# Designing an antibody Fv against a thioredoxin domain protein

The target is a thioredoxin domain protein from Thermoproteaceae: MKYPVGYVLNSVEELGEAVKSCRAAFVMFFGRTCPYCRAFDPIFRHVGAKYADLANFVKAEVERFAFTASALGVMGTPTTFAFVDGEPAEALPGFAIAPVFEQFVQRNLRSARCG

The starting Fv, numbered sequentially along each chain: VH: QVQLVQSGAEVKKPGSSVKVSCKASGYSIKKYATHWVRQAPGQGLEWIGYINLLTGKTEYNQKFKDKATITADESTNTAYMELSSLRSEDTAVYYCARYSLDESYWGQGTLVTVSS VL: DIQMTQSPSTLSASVGDRVTITCSASSSVEDVHWYQQKPGKAPKLLIYTTSNLQSGVPARFSGSGSGTEFTLTISSLQPDDFATYYCHQGDISSWTFGQGTKVEVK

Folding the sequences together gives this model.
């Protein structure tokens, strides 16, 4: 299933769909009270919009996804995971300026389309 | 297939150290956190900590912060846990485990016996 | 630390029985996960995020609950189900497990 850029996931099932329905997916784990997450959100959305046809760009609230975050080794927010072919490929801990995040996106993209 | 194969059983004296290995196959240990859990004889499960090479994080249960050191070697696809200053209450089976979004995989366990 | 307390510690049952195991958390948790462990084997994940069955787990297993109270139910116990069961919370920076419930032959 294709998700709008910056969609906030509501369940583990949606997370599973988001990482499997496109060859590449970018999942930003964010905290409920997280200033760096608020600062990173417009960068995540802006860069995500440029590559929206090639990948899902979704967000997961760490308080609601605590087990998944813990199992993946996420201890701080924001943290963005790149998933390729349904598996974690790379993690970007913390805030990143747009050129850094765009490079992270580009090196994890594949030719497969969403859907 | 995803597999985690641990090193063999160890018998150690109090005050010594031990290093348990956990070799992964079927995936790269860089992709997922590797957790360590122990189980003393006749007892329940106790989380020790994890390492995640993607995030660069290594975290410990506070109880084990001065006892355990968790490392990994991406080139051999192997995680390690070293226990120092062993005492008799450290006698346990030690497991490594990896989680995906909806699955978990565990090693076969390594018995560490600490006896004087 | 969130403490997880299971009840009962030991349960004697016969094939065909409905078995219910409870897990109480010392403070509210988002989800609980359930594991089965047989002697000499590693734990096996049965149920993740309270009610989702792991692939390959028989439909006779189910989980429910919220807040501080969670249950694992086996609707009709089979010979393969005699084992020890653990609940687990991982929605804080550290994981904690219940002390275990041994399901044994009556």
């Amino acid at each position: 299933m294709k998700y709008p850029v910056g969609y906030v996931l509501n369940s583990v099932e949606e997370l599973g769909e988001a990482v499997k329905s496109c060859r590449a997916a970018f999942v930003m784990f964010f905290g409920r009270t997280c200033p760096y997450c608020r600062a990173f959100d417009p960068i995540f959305r802006h860069v995500g919009a440029k590559y929206a046809d090639l990948a899902n760009f979704v967000k997961a609230e760490v308080e609601r996804f605590a087990f998944t975050a813990s199992a993946l080794g996420v201890m701080g927010t924001p943290t963005t995971f790149a998933f390729v072919d349904g598996e974690p490929a790379e993690a970007l801990p913390g805030f990143a300026i747009a050129p850094v995040f765009e490079q992270f996106v580009q090196r994890n993209l594949r030719s497969a389309r969403c859907g | 297939q995803v597999q985690l194969v641990q090193s063999g059983a160890e018998v150690k004296k109090p005050g010594s150290s031990v290093k348990v290995s956990c070799k992964a196959s079927g995936y790269s240990i860089k992709k997922y956190a590797t957790h360590w859990v122990r189980q003393a004889p006749g007892q329940g499960l106790e989380w020790i900590g994890y390492i995640n090479l993607l995030t660069g994080k290594t975290e410990y249960n506070q109880k084990f912060k001065d006892k355990a050191t968790i490392t990994a070697d991406e080139s051999t696809n192997t995680a390690y846990m070293e226990l120092s200053s062993l005492r008799s209450e450290d006698t346990a089976v030690y497991y490594c485990a990896r989680y995906s979004l909806d699955e978990s995989y565990w090693g076969q366990g390594t018995l560490v016996t600490v006896s004087s | 630390d969130i403490q997880m307390t299971q009840s009962p510690s030991t349960l004697s049952a016969s094939v065909g029985d409905r078995v219910t195991i409870t897990c109480s958390a010392s403070s509210s948790v988002e989800d609980v996960h359930w594991y089965q462990q047989k002697p000499g084997k590693a734990p096996k994940l049965l149920i993740y995020t309270t009610s989702n069955l792991q692939s390959g787990v028989p439909a006779r297993f189910s989980g429910s609950g919220s807040g501080t109270e969670f249950t694992l139910t086996i609707s009709s116990l089979q010979p393969d189900d005699f084992a020890t069961y653990y609940c687990h919370q991982g929605d804080i920076s550290s994981w904690t497990f219940g002390q275990g419930t041994k399901v044994e032959v009556k």

All structures and binding effects here are computed predictions, not measurements.

## Round 1: heavy-chain H35L

Problem: Heavy-chain His35 hydrogen-bonds to the backbone of target Ser70. What does H35L do?

Solution: Predicted affinity falls, so the starting design remains the incumbent. No reliable pose emerges, but leucine's side chain cannot hydrogen-bond, which may explain the loss.

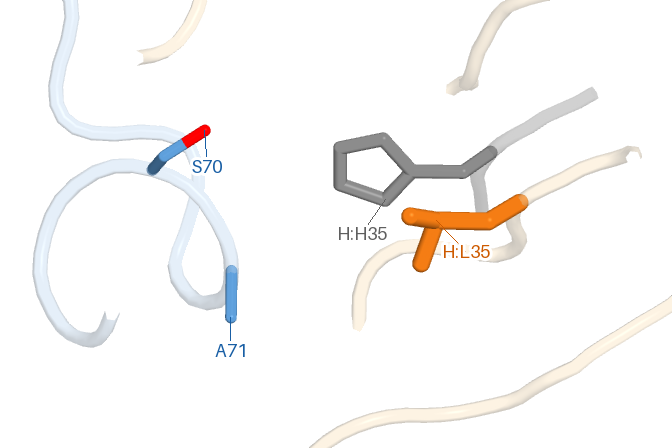
Heavy-chain H35L, with the old side chain gray, the new one orange, and target Ser70 and Ala71 blue. Only one of the repeated predictions is pictured each time, with dashes for its possible hydrogen bonds; some don't hold up in repeat predictions, and the text doesn't count them.

## Round 2: light-chain E30K

Problem: Light-chain Glu30 rests against target Arg64. What follows when E30K reverses its charge?

Solution: The substitution is predicted to weaken binding. The pose is uncertain, though lysine and arginine plausibly repel.

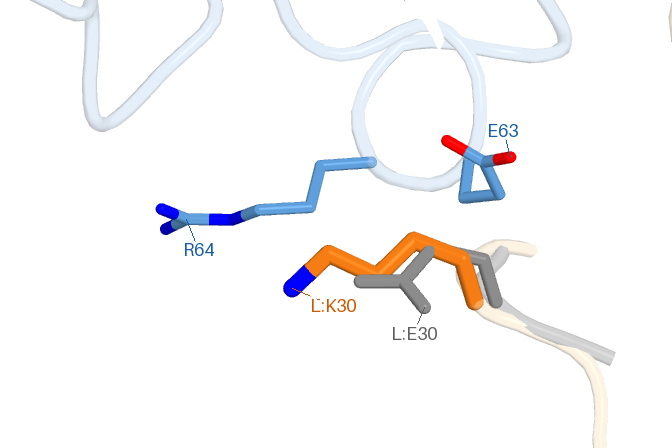
Light-chain E30K with target Glu63 and Arg64.

## Round 3: heavy-chain T55G and Y99L

Problem: Heavy-chain Thr55 contacts target Phe81, and heavy-chain Tyr99 meets target Phe67 and Ala71. How do T55G and Y99L fare together?

Solution: Predicted affinity falls sharply, leaving no dependable pose. Both smaller residues may give up packing, but this round cannot separate their effects.

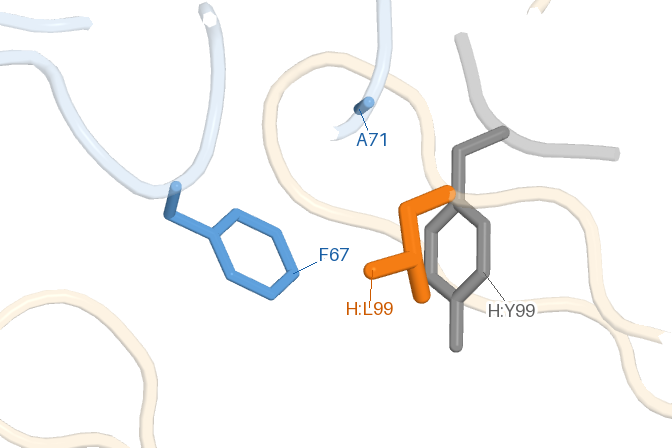
Heavy-chain Y99L with target Phe67 and Ala71.

## Round 4: heavy-chain L54V

Problem: Heavy-chain Leu54, in CDR-H2, nestles against target Phe81, Pro88, Ala89 and Glu90. What does L54V change?

Solution: It is predicted to weaken binding greatly. The complex cannot be modelled confidently; valine is also hydrophobic but perhaps too short for this patch.

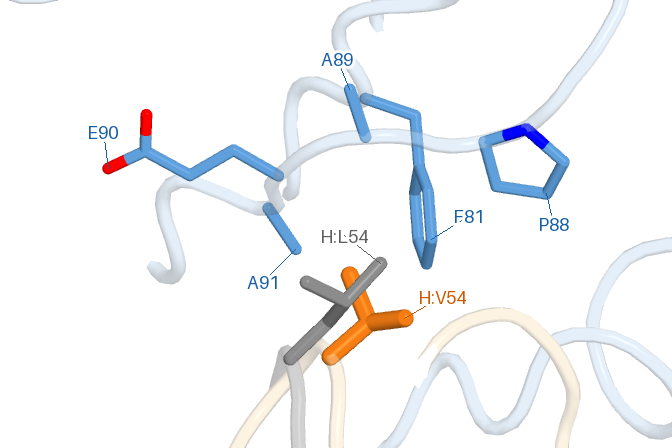
Heavy-chain L54V with target Phe81 and Pro88 through Ala91.

## Round 5: heavy-chain D102K

Problem: Heavy-chain Asp102, in CDR-H3, makes no consistent target contact. Does D102K matter?

Solution: Predicted affinity rises, and this variant becomes the incumbent. The lysine reaches target Val12, although heavy-chain Tyr50 loses contact with target Met75. Lysine's long hydrocarbon stem probably supplies packing that aspartate cannot.

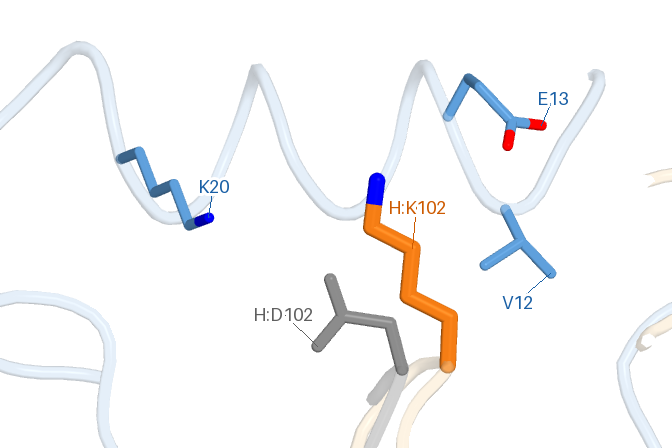
Heavy-chain D102K with target Val12, Glu13 and Lys20.

## Round 6: light-chain W95N

Problem: In the incumbent, light-chain Trp95 lies against target Phe67, Ser70 and Ala71. What happens with W95N?

Solution: Predicted affinity falls steeply. No trustworthy pose results, but a small amide presumably cannot cover this helix as tryptophan's broad rings do.

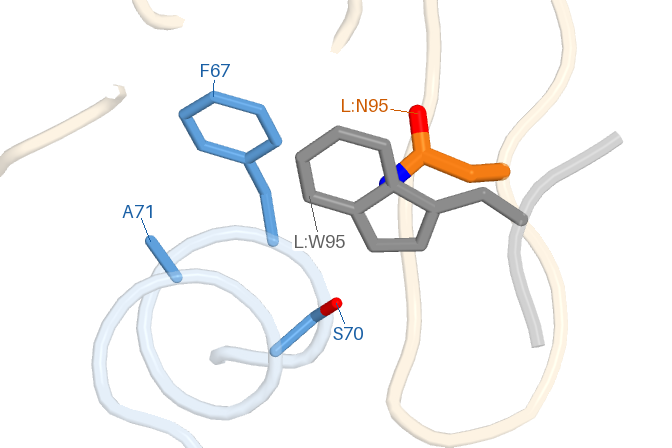
Light-chain W95N with target Phe67, Ser70 and Ala71.

## Round 7: heavy-chain L54F and light-chain W95M

Problem: Heavy-chain Leu54 sits on the target's Phe81 patch, and light-chain Trp95 on its Phe67 helix. How do L54F and W95M fare?

Solution: Together they are predicted to weaken binding severely, and the pose is unresolved. Shape may matter beyond hydrophobicity, though either substitution could be responsible.

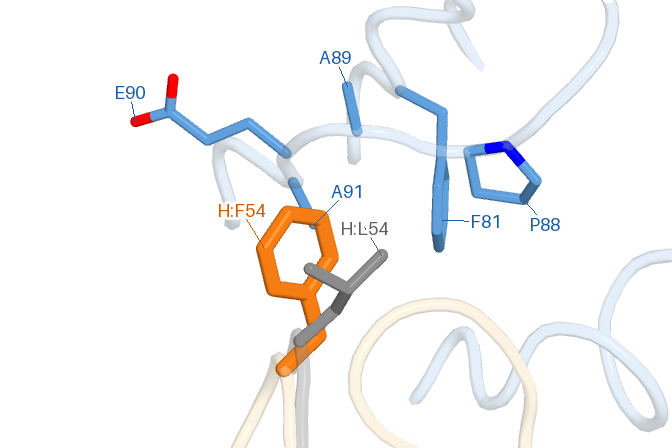
Heavy-chain L54F, laid onto the earlier design's pose, with target Phe81 and Pro88 through Ala91.

## Round 8: heavy-chain S100G and L101S

Problem: Heavy-chain Ser100 grazes target Ala71, while heavy-chain Leu101 contacts target Leu15. What do S100G and L101S do?

Solution: Predicted affinity falls a long way, with no convincing pose. Glycine could loosen the loop, serine could forfeit hydrophobic contact, or both.

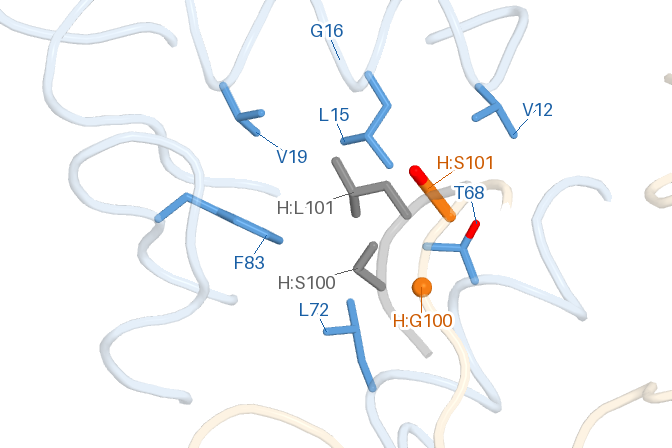
Heavy-chain S100G and L101S with target residues including Leu15, Thr68 and Leu72.

## Round 9: heavy-chain K57E and light-chain S93Y

Problem: Heavy-chain Lys57 leans on target Met75, and light-chain Ser93 brushes target Ser70. What comes of K57E with S93Y?

Solution: Predicted affinity is about unchanged, so the incumbent stays. The glutamate keeps contact with target Met75, which the tyrosine skims, and light-chain Ile92 picks up target Ala69 and Val74. Added contacts need not bring a net gain.

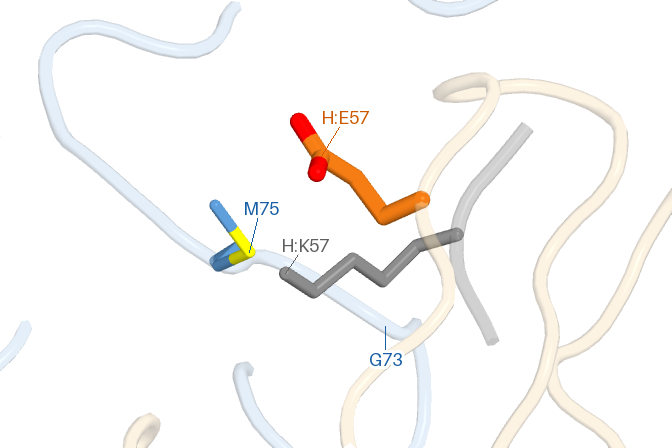
Heavy-chain K57E with target Gly73 and Met75.

## Round 10: heavy-chain K57N

Problem: Heavy-chain Lys57 still rests on target Met75. What about K57N?

Solution: It is predicted to strengthen binding and is carried forward. Asparagine keeps that contact and hydrogen-bonds to the backbone of target Gly73. Its short amide seems to suit this loop, making a bond seen with neither lysine nor glutamate.

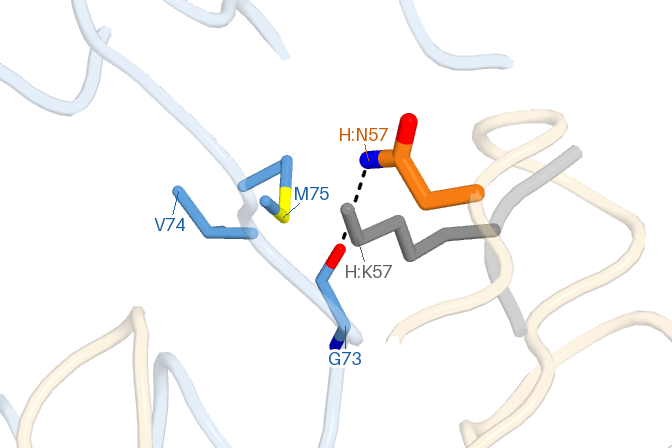
Heavy-chain K57N with target Gly73, Val74 and Met75.

## Round 11: heavy-chain Y99V and light-chain H33G

Problem: Heavy-chain Tyr99 and light-chain His33 both contact target Phe67, the tyrosine also meeting target Ala71. What follows from Y99V with H33G?

Solution: Predicted affinity falls heavily. The pose is unreliable, but removing both rings probably leaves target Phe67 poorly covered.

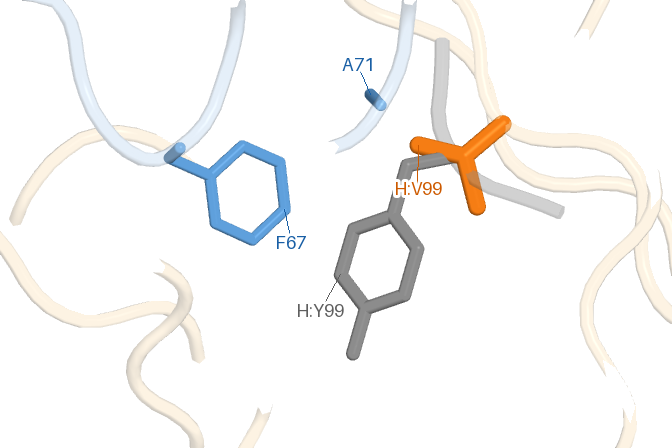
Heavy-chain Y99V with target Phe67 and Ala71.

## Round 12: heavy-chain L101R

Problem: Heavy-chain Leu101 touches target Leu15. How does L101R fare?

Solution: It is predicted to weaken binding greatly. Arginine spreads across target Val12, Leu15 and Gly16 but brings its positive charge near target Lys20. Repulsion and the cost of burying a charge likely outweigh the extra packing.

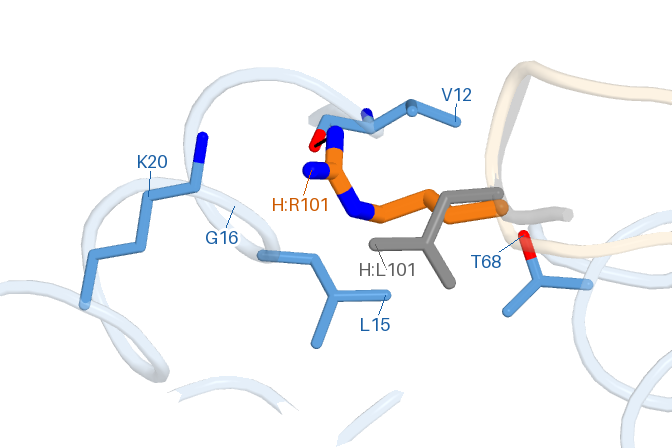
Heavy-chain L101R with target Val12, Leu15, Gly16 and Lys20.

## Round 13: heavy-chain N52D

Problem: Heavy-chain Asn52 hydrogen-bonds to the backbone of target Leu72 and contacts target Gly73. What does N52D do?

Solution: Predicted affinity falls. Aspartate still touches target Gly73, and the backbone hydrogen bond shifts there. Stripping water from a charged group may cost more than this bond repays.

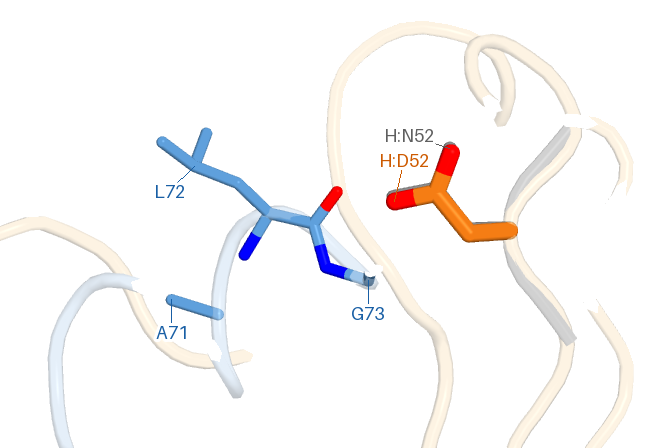
Heavy-chain N52D with target Ala71, Leu72 and Gly73.

## Round 14: light-chain D91N

Problem: Light-chain Asp91 lightly touches target Ser70. Does D91N matter?

Solution: Predicted affinity holds roughly level, and the incumbent stays. A backbone hydrogen bond to target Ser70 appears without evident benefit; the contacts do not explain why.

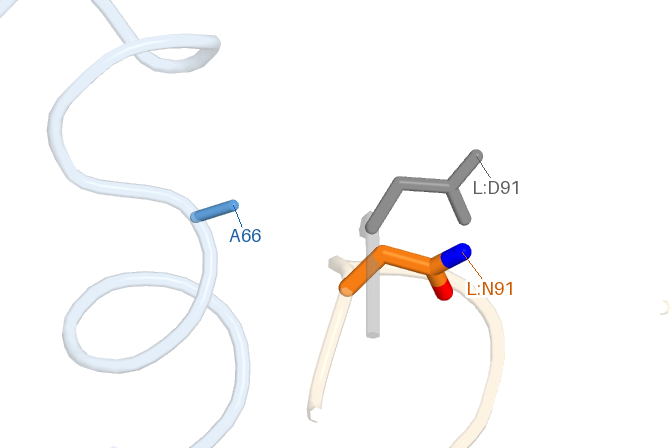
Light-chain D91N with target Ala66.

## Round 15: heavy-chain N52M and L101F

Problem: Heavy-chain Asn52 bonds to the backbone of target Leu72, and heavy-chain Leu101 contacts target Leu15. What happens with N52M and L101F?

Solution: Predicted affinity rises, and both join the incumbent. Methionine trades the hydrogen bond for packing against target Leu72 and Gly73. Phenylalanine spans target Val12, Leu15, Gly16, Thr68 and Phe83. Fuller, uncharged packing is the likely reason, though neither substitution can be credited alone.

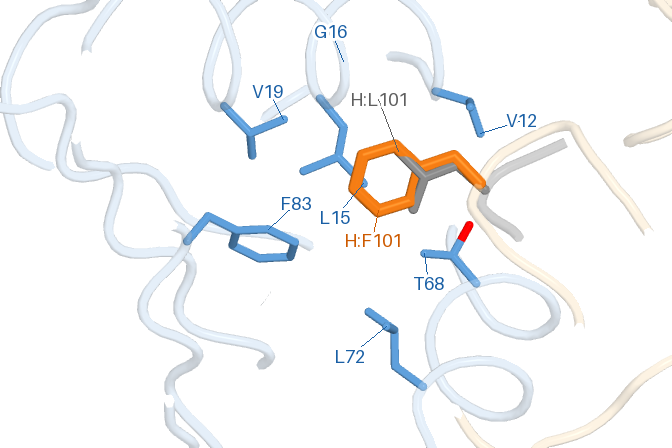
Heavy-chain L101F with target Val12, Leu15, Gly16, Thr68 and Phe83.

## Round 16: heavy-chain Y99L

Problem: Heavy-chain Tyr99 still lies against target Phe67 and Ala71. What does Y99L do by itself?

Solution: It is predicted to weaken binding severely. Leucine merely grazes target Ala71. Heavy-chain Leu54 and Phe101 lose target Phe81 and Phe83 respectively, and light-chain Glu30 loses its salt bridge to target Arg32, although light-chain Asp91 gains a backbone hydrogen bond to target Ser70. The tyrosine ring apparently helps seat the whole interface, consistent with rounds 3 and 11.

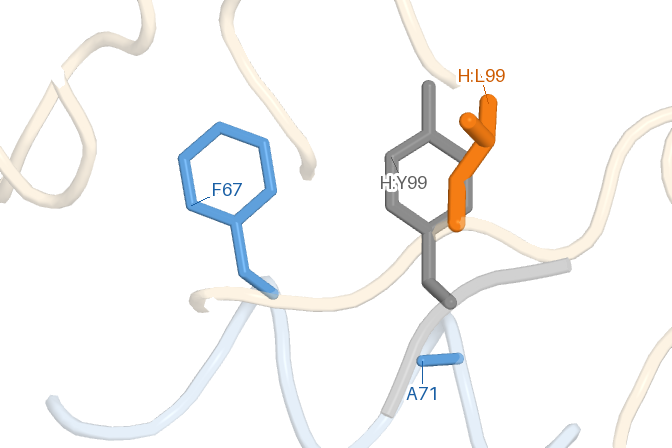
Heavy-chain Y99L with target Phe67 and Ala71.

## Round 17: heavy-chain S104A and light-chain D91N

Problem: Heavy-chain Ser104 has no lasting target contact, and light-chain Asp91 brushes target Ala66 and Ser70. What do S104A and D91N change?

Solution: Predicted affinity hardly moves, and neither is kept. Contacts at both positions stay as they are, suggesting peripheral roles. Heavy-chain Leu54 loses target Phe81 and light-chain Ile92 loses target Met75, at no apparent cost.

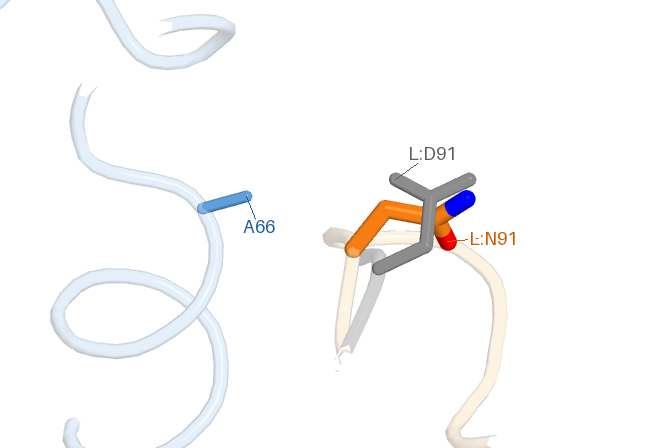
Light-chain D91N with target Ala66.

## The final design

The best design comes from round 15 and carries heavy-chain N52M, K57N, L101F and D102K. Its predicted affinity is far above that of the starting design, and its interface is modelled with confidence.

Final sequence: VH: QVQLVQSGAEVKKPGSSVKVSCKASGYSIKKYATHWVRQAPGQGLEWIGYIMLLTGNTEYNQKFKDKATITADESTNTAYMELSSLRSEDTAVYYCARYSFKESYWGQGTLVTVSS VL: DIQMTQSPSTLSASVGDRVTITCSASSSVEDVHWYQQKPGKAPKLLIYTTSNLQSGVPARFSGSGSGTEFTLTISSLQPDDFATYYCHQGDISSWTFGQGTKVEVK

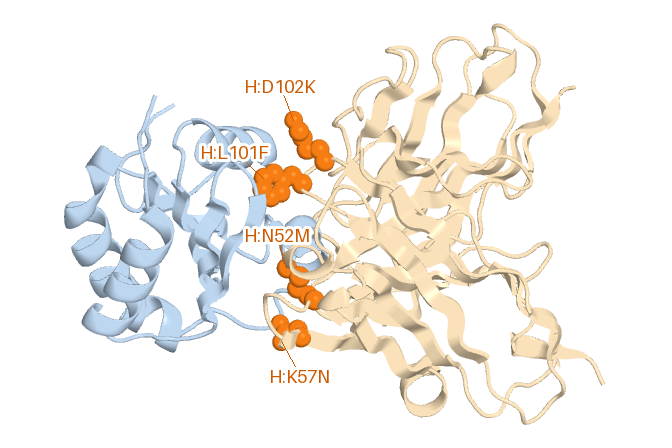
The final complex, with the target pale blue, the binder pale orange and the substituted side chains as orange spheres.

## What this target wants

The predictions favor large rings against the target helix bearing Phe67, Ser70 and Ala71, supplied by heavy-chain Tyr99 and light-chain Trp95, and leucine at heavy-chain position 54 on the target strands around Pro88. Smaller replacements at these positions are predicted to be very costly.

On the heavy chain, the predictions also favor hydrophobic Met52 and Phe101 as a pair, a short amide at 57 to bond with the backbone of target Gly73, and lysine at 102 to reach target Val12. Heavy-chain His35 is preferred to leucine, and light-chain Glu30, near target Arg32 and Arg64, to lysine.

The charges to avoid are local: arginine at heavy-chain 101 and aspartate at heavy-chain 52 are both predicted to weaken binding, even though each still contacts the target.